Interviewer: A lysine on one of the target's helices sits between two light-chain aspartates of our starting antibody. The target is an acyl carrier protein from Streptomyces arenae, and numbering runs sequentially along each chain.

Target: MSLDALKTILVDSFQIPADQITAEAVPADIGLDSLAFVELSLILEKDLDIKISDDELTDAPTLRDIAALMNERSTMA

Starting heavy and light variable domains: VH: QVQLVQSGGEVKKPGASVKVSCKASGYDMNHHKISWVRQAPGQGLEWMGWITAILGPPKYAQKVQGRVSMTIDTHTSTANMELRSLRSDDTAVYYCAKEALRFQKLNDEEAKDVWGQGTTVTVSS VL: DVVMTQSPLSLPVTLGQPASISCRSSQSLVDRYGDTDLSWFQQRPGQSPRRLIYKVSNRDSGVPDRFSGSGSGTDFTLKISRVEAEDVGVYYCMQDAHSPYTFGGGTKVEIK

Backbone model:
């Protein structure tokens, strides 16, 4: 669920090829830098009402960990 | 041409449930938020919540939390809103509306808001 | 919840004359993007609402240029430079800066 939402955002807003987007992917290895994390944080808040800071996204080791944060924060709302 | 076409009006008794459908045509539901807004007779507009097809769980207004369920069936391009445990003050016209998601790069036509024609729900004993 | 207060509640106008509708929010509508999330809707008699203006001053496609929006922070105005017969209806401001989204109470525009 949250990984699919994350994949959609990464493809559409960040132009990352869909085949690079796996649960095990390391964000830096697929081109997500500090500016990308700020933008991702803003997208998650505005479009999904999910509050995850850019620092929390930066600290996530894999896309699975980002998806886990998304899932955790969407159920708290 | 983007269109949202809603199901027909309904008369219900207190305690019953109602399901209002909203069929989309002319756009990809995966790229938009569907909001539900109601309007009691002679009153203003009240936001009930929104749902996206792929981006997460629906968000509901606190006033209807616990009584409302919103779903999207992307196979049939249909959004549904169910309101349970109806009361007389749920009598209203119910609208669905699409709005663009911020992360999408949409042309002017795709970014334009579109509203369904409204569904009148009357709750009376 | 953010309270959206509109004035006046009723606005009779003469064809061809200007009209002005005020909307005040109980909180700032500036979001984390730096945008101000205030929209104006028109509802003609017997019709669904239609968005005219988003983010304070941006007209939606197909909206005549006689409609303009302005304001900042908590105080907003919708203006119609020359009212036409088709402009009859109820106008609502709406904020989506804060959950839940809330509408103003509406301003009914009538032609004299």
């Amino acid at each position: 669920m949250s990984l699919d939402a994350l994949k959609t955002i990464l493809v559409d807003s960040f132009q990352i090829p869909a085949d690079q987007i796996t649960a095990e992917a390391v964000p830096a290895d697929i081109g997500l830098d500090s500016l990308a994390f700020v933008e991702l944080s803003l997208i998650l808040e505005k479009d999904l009402d999910i509050k995850i800071s850019d620092d929390e996204l930066t600290d996530a080791p894999t896309l699975r960990d980002i998806a886990a944060l998304m899932n955790e924060r969407s159920t708290m709302a | 041409q983007v269109q949202l076409v809603q199901s027909g009006g309904e008369v219900k008794k207190p305690g019953a449930s109602v399901k209002v459908s909203c069929k989309a045509s002319g756009y990809d539901m995966n790229h938009h938020k569907i909001s539900w807004v109601r309007q009691a007779p002679g009153q203003g507009l009240e936001w009930m919540g929104w749902i996206t097809a792929i981006l997460g769980p629906p968000k509901y207004a606190q006033k209807v939390q616990g009584r409302v369920s919103m779903t999207i069936d992307t196979h049939t391009s249909t959004a549904n809103m169910e309101l349970r445990s109806l009361r007389s003050d749920d009598t209203a016209v119910y609208y669905c509306a699409k709005e663009a998601l911020r992360f999408q790069k949409l042309n002017d036509e795709e970014a334009k808001d579109v509203w369904g024609q409204g569904t009148t729900v009357t709750v009376s004993s | 919840d953010v309270v959206m207060t509109q004035s006046p509640l009723s606005l009779p106008v003469t064809l061809g004359q200007p009209a002005s509708i005020s909307c005040r929010s109980s909180q700032s509508l500036v979001d984390r993007y730096g945008d101000t999330d205030l929209s104006w809707f028109q509802q003609r008699p017997g019709q669904s609402p239609r968005r005219l203006i988003y983010k304070v001053s941006n007209r939606d496609s197909g909206v005549p240029d006689r409609f303009s929006g302005s304001g900042s922070g908590t105080d907003f105005t919708l203006k119609i430079s020359r009212v036409e017969a088709e402009d009859v209806g109820v106008y609502y401001c709406m904020q989506d800066a804060h959950s839940p989204y809330t509408f103003g109470g509406g301003t009914k525009v009538e032609i004299k």

What surrounds that lysine?

Designer: It is Lys46. The light chain also meets target Leu42 and Glu45, heavy CDR-H3 gathers around Asp47, and CDR-H2 covers Leu48. These structures are computer models, and every effect on binding is predicted from them rather than measured.

Interviewer: What about heavy L101F with F103T, in CDR-H3?

Designer: The pair is predicted to diminish binding. Heavy Leu101 touches target Asp47, while Phe103 nestles among Thr8, Ile9, Asp12, Ile43 and Asp47. Threonine probably cannot fill that space, but the variant has no reliable pose to show it.

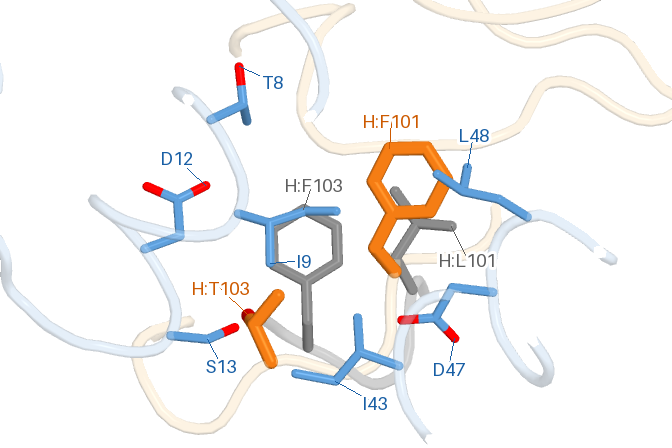
Heavy L101F and F103T near target Ile9, Ile43 and Asp47, with old side chains gray, new ones orange and target residues blue. The close-ups each come from a single predicted structure, whose polar contacts are dashed; only those that persist from model to model count as bonds in the text.

Interviewer: And heavy I54L, in CDR-H2, with L101M?

Designer: These swaps are predicted to boost binding, making this the current lead. Heavy Ile54 only grazes the target, whereas leucine, branching farther out, rests against Ala5, Thr8 and Leu48. Met101 keeps the Asp47 contact, and heavy Arg102 gains a salt bridge to Glu39. Neither swap can take sole credit.

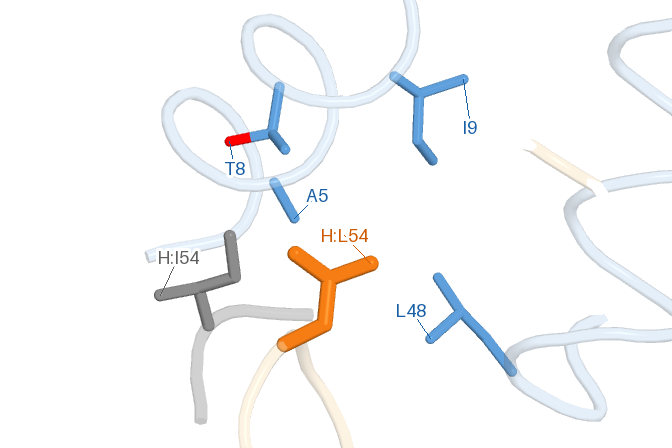
Heavy I54L beside target Ala5, Thr8 and Leu48.

Interviewer: What does heavy L54W do?

Designer: It is predicted to diminish binding. Leucine's niche among target Ala5, Thr8 and Leu48 may be too tight for tryptophan, though the new complex cannot be placed with confidence.

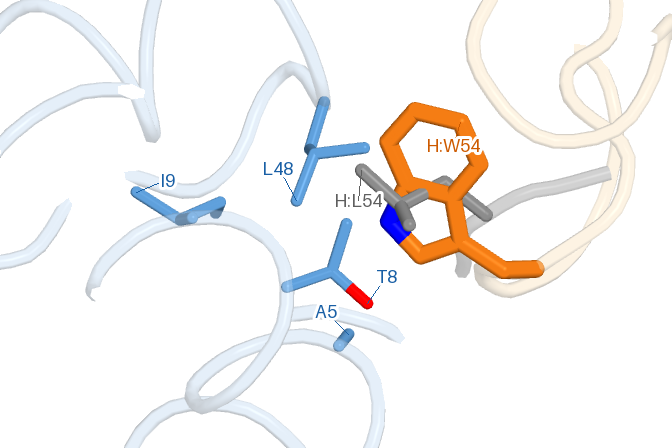
Heavy L54W overlaid on the earlier pose, near target Ala5, Thr8 and Leu48.

Interviewer: How about heavy L54A with L55P?

Designer: They are predicted to diminish binding sharply. Both leucines touch target Ala5 and Leu48, and Leu55 also reaches Met70. No trustworthy pose emerges, but alanine offers less nonpolar surface and proline may distort the loop.

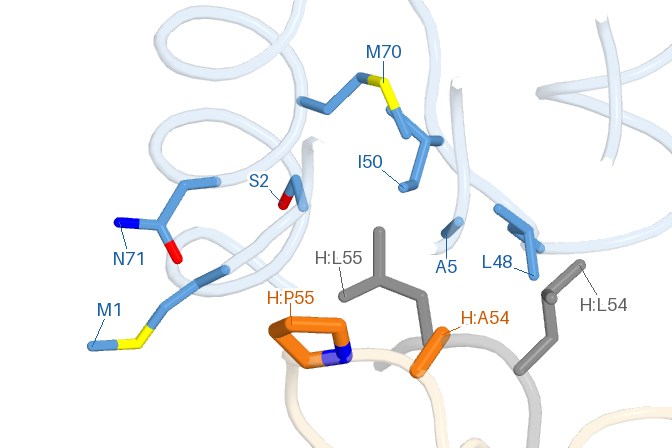
Heavy L54A and L55P near target Ala5, Leu48 and Met70.

Interviewer: Take heavy P57Y, in CDR-H2, with R102K.

Designer: Predicted binding hardly moves, so the current lead stays. Tyr57 hydrogen-bonds to target Ser74, which proline only brushes. Lys102 keeps arginine's backbone bond to Asp47 but gives up Glu39, Leu42 and Ile43. Gain and loss may cancel.

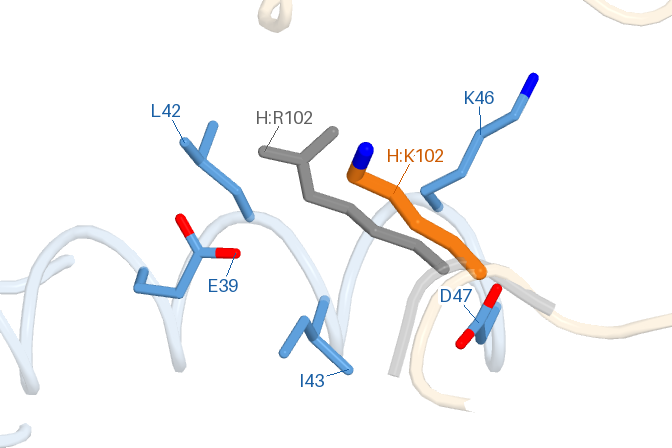
Heavy R102K near target Glu39, Lys46 and Asp47.

Interviewer: And heavy L55M with P57I?

Designer: This design is predicted to boost binding and becomes the current lead. Flexible Met55 keeps target Leu48 and trades leucine's other neighbors for Ile50, while Ile57 settles against Ser74. Better nonpolar contact from either could outweigh the loss of heavy Arg102's bridge to Glu39.

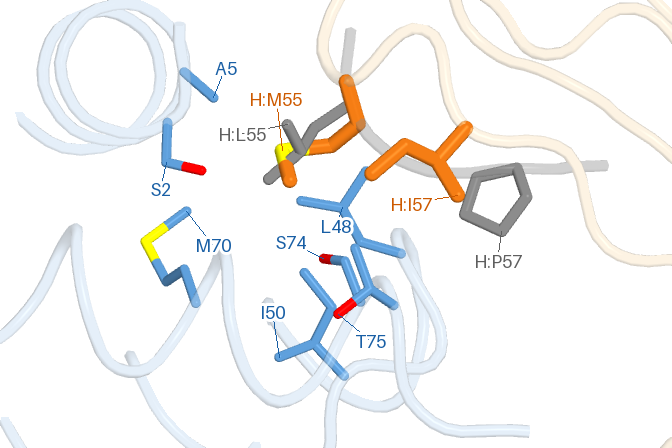
Heavy L55M and P57I near target Leu48, Ile50 and Ser74.

Interviewer: Heavy Met101 lies against target Asp47. What happens with M101K?

Designer: That swap is predicted to diminish binding greatly. Despite its opposite charge, lysine finds no lasting partner on the target, and heavy Arg102 and Phe103 lose their backbone bonds to Asp47. An uncharged side chain here may help seat the loop.

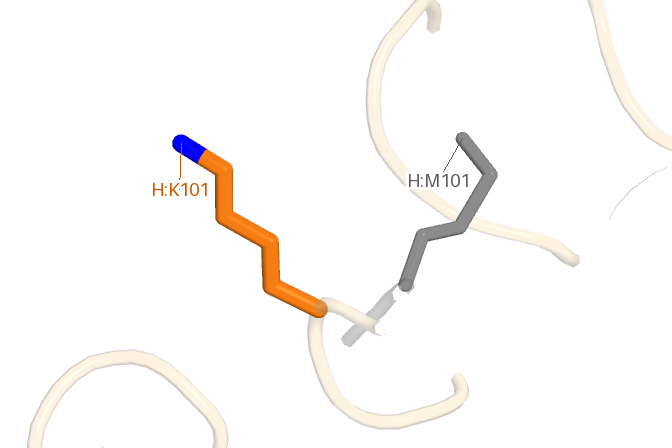
Heavy M101K with the old binder overlaid on the new pose, and no target residue near enough to draw.

Interviewer: What about light Y33F, in CDR-L1?

Designer: It is predicted to leave binding about level. Without the hydroxyl, the hydrogen bond to target Ile43's backbone goes, but the ring keeps Leu42 and Lys46 and adds Ser41 and Glu45. That bond seems dispensable.

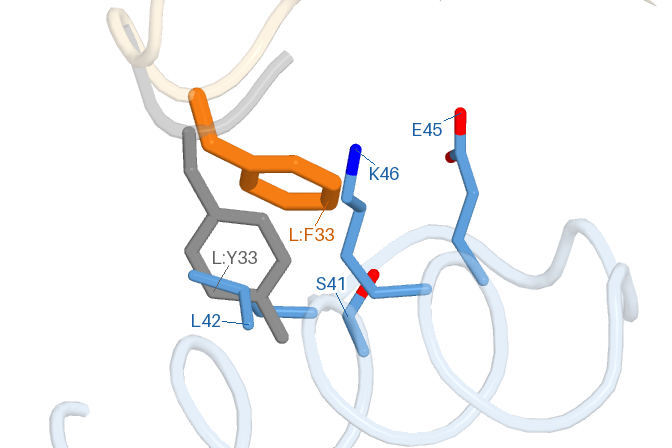
Light Y33F near target Leu42, Glu45 and Lys46, with the old binder overlaid on the new pose.

Interviewer: Suppose we combine heavy M101V and F103I.

Designer: Together they are predicted to diminish binding severely. Short, branched side chains may not reproduce methionine's fit against target Asp47 or the ring's fit between Ile9 and Ile43. With the pose uncertain, that remains conjecture.

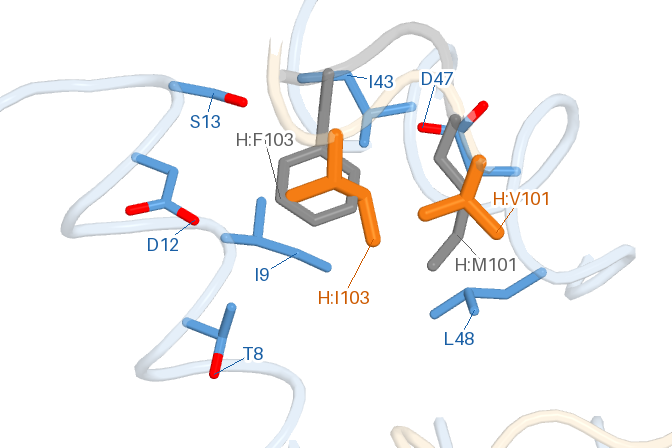
Heavy M101V and F103I near target Ile9, Ile43 and Asp47.

Interviewer: And heavy W50L with L54T, both in CDR-H2?

Designer: Again the swaps are predicted to diminish binding steeply. Heavy Trp50 covers target Leu48 and Asp49, and Leu54 also meets Leu48. Shrinking both plausibly uncovers that patch, although there is no dependable model of the complex.

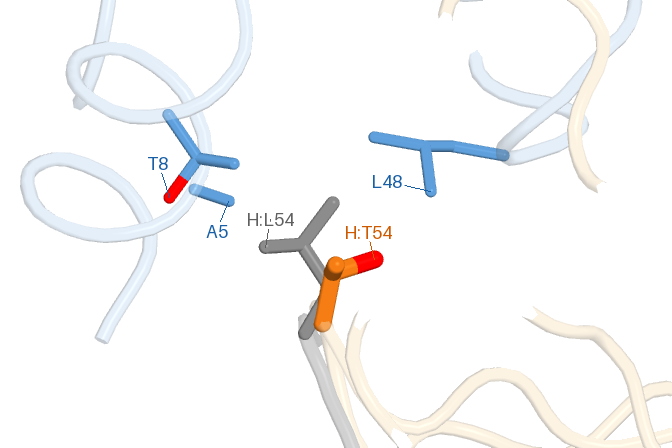
Heavy L54T beside target Ala5, Thr8 and Leu48.

Interviewer: How does heavy F103H fare with light D37P?

Designer: The combination is predicted to diminish binding. His103 stays against target Ile9 and Ile43 and hydrogen-bonds to Asp12, but is more polar than phenylalanine. Pro37 forfeits aspartate's salt bridge to Lys46. Either could be the cost.

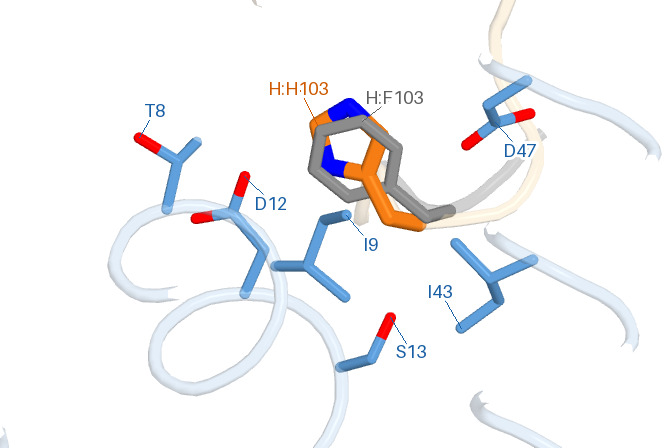
Heavy F103H among target Ile9, Asp12 and Ile43.

Interviewer: What about heavy K33N, in CDR-H1, with F103M?

Designer: They are predicted to diminish binding substantially. Heavy Lys33 bonds to target Lys46's backbone and lies against Asp47, whereas asparagine bonds only to Asp47's backbone. Met103 keeps most of the ring's neighbors. The lost charge or ring may matter, but the contacts hardly explain so large a drop.

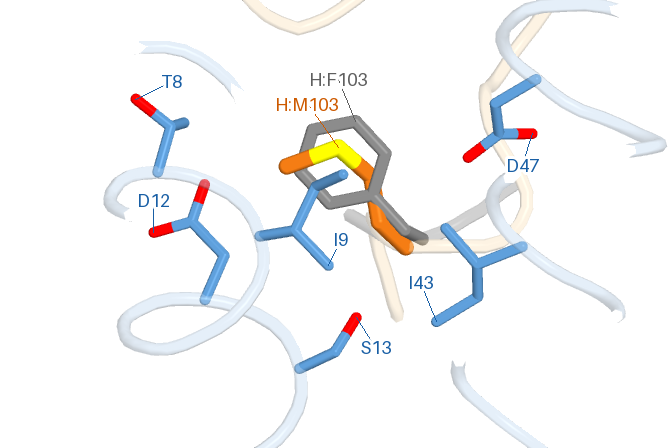
Heavy F103M among target Thr8, Ile9 and Ile43.

Interviewer: Consider heavy T52V, in CDR-H2, with light Y33L.

Designer: Predicted binding is essentially unchanged. Heavy Val52, like threonine, only skims target Leu48. Light Leu33 keeps Leu42 but exchanges Lys46 and the Ile43 bond for Val38 and Glu39, apparently an even trade.

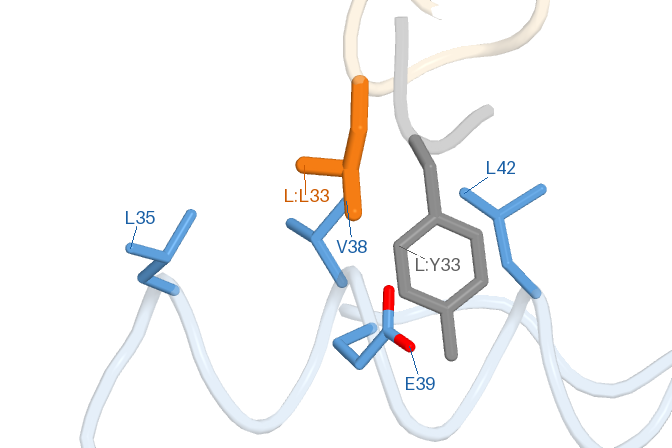
Light Y33L near target Val38, Glu39 and Leu42, with the old binder overlaid on the new pose.

Interviewer: And light Y33M alone?

Designer: It is predicted to boost binding, and takes over as the current lead. Methionine also leaves target Lys46 for Val38, Glu39 and Leu42, but extends to Leu35. That extra nonpolar reach may be the difference, since heavy Arg102 regains its Glu39 bridge in the leucine design as well as here.

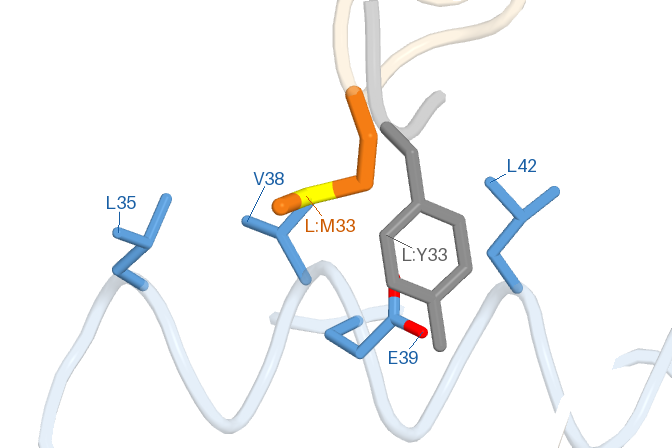
Light Y33M near target Leu35, Val38 and Leu42, with the old binder overlaid on the new pose.

Interviewer: What does heavy R102E do?

Designer: Reversing the charge is predicted to diminish binding. The backbone bond to target Asp47 survives, but the Glu39 bridge and Leu42 contact vanish. Glutamate is probably unwelcome near another acid.

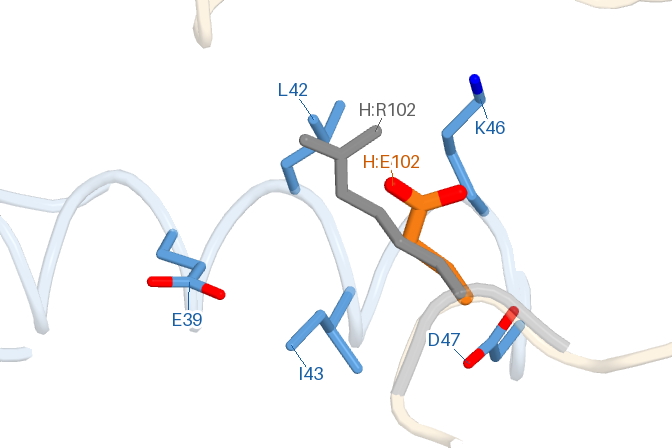
Heavy R102E near target Glu39, Leu42 and Asp47.

Interviewer: How about light D31S with D96N, in CDR-L1 and CDR-L3?

Designer: This pair is predicted to diminish binding. Ser31 loses aspartate's contact with target Leu42, while Asn96 keeps the backbone bond to Lys46. Removing negative charge near that lysine may hurt, and heavy Arg102's Glu39 bridge also disappears.

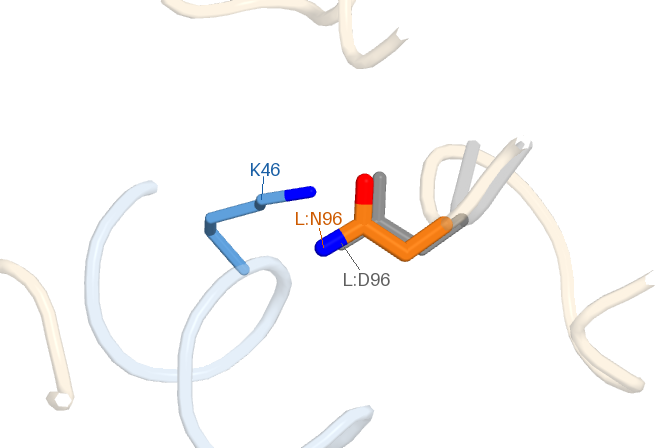
Light D96N beside target Lys46, with the old binder overlaid on the new pose.

Interviewer: And heavy R102G with light D96P?

Designer: They are predicted to diminish binding markedly. Glycine retains the backbone bond to target Asp47 but has no side chain for Glu39, Leu42 or Ile43. Proline drops the backbone bond to Lys46. Both losses could contribute.

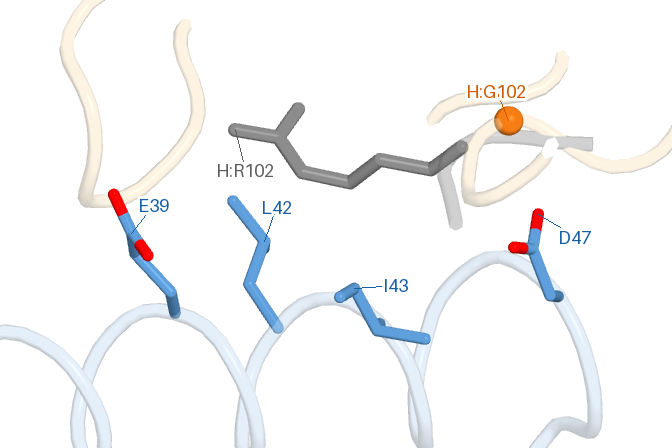
Heavy R102G near target Glu39, Leu42 and Ile43.

Interviewer: Which design comes out best?

Designer: The one carrying heavy I54L, L55M, P57I and L101M with light Y33M. It is predicted to boost binding greatly over the start, and its modelled interface is confident.

Final sequences: VH: QVQLVQSGGEVKKPGASVKVSCKASGYDMNHHKISWVRQAPGQGLEWMGWITALMGIPKYAQKVQGRVSMTIDTHTSTANMELRSLRSDDTAVYYCAKEAMRFQKLNDEEAKDVWGQGTTVTVSS VL: DVVMTQSPLSLPVTLGQPASISCRSSQSLVDRMGDTDLSWFQQRPGQSPRRLIYKVSNRDSGVPDRFSGSGSGTDFTLKISRVEAEDVGVYYCMQDAHSPYTFGGGTKVEIK

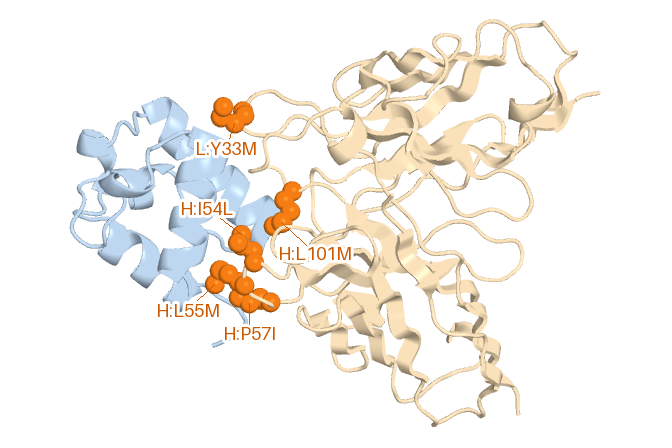
The whole final complex, with the target pale blue, the binder pale orange and the changed side chains as orange spheres.

Interviewer: So what does this target want from a binder?

Designer: The predictions favor nonpolar contact combined with well-placed charges. Around target Ala5, Leu48 and Ile50, they favor heavy Trp50, Leu54 and Met55, with Ile57 toward the target's tail. Heavy Phe103 suits the space between Ile9 and Ile43, and uncharged Met101 suits Asp47, which also bonds to the CDR-H3 backbone. Light Met33 supplies flexible reach along Leu35, Val38 and Leu42.

Among charges, they favor heavy Arg102 facing target Glu39, light Arg32 facing Glu45, light aspartates around Lys46, and heavy Lys33 near its backbone. They disfavor tryptophan at heavy 54, lysine at heavy 101 and glutamate at heavy 102. Shrinking heavy 50, 54 or 103 also looks risky, though that evidence comes only from paired swaps.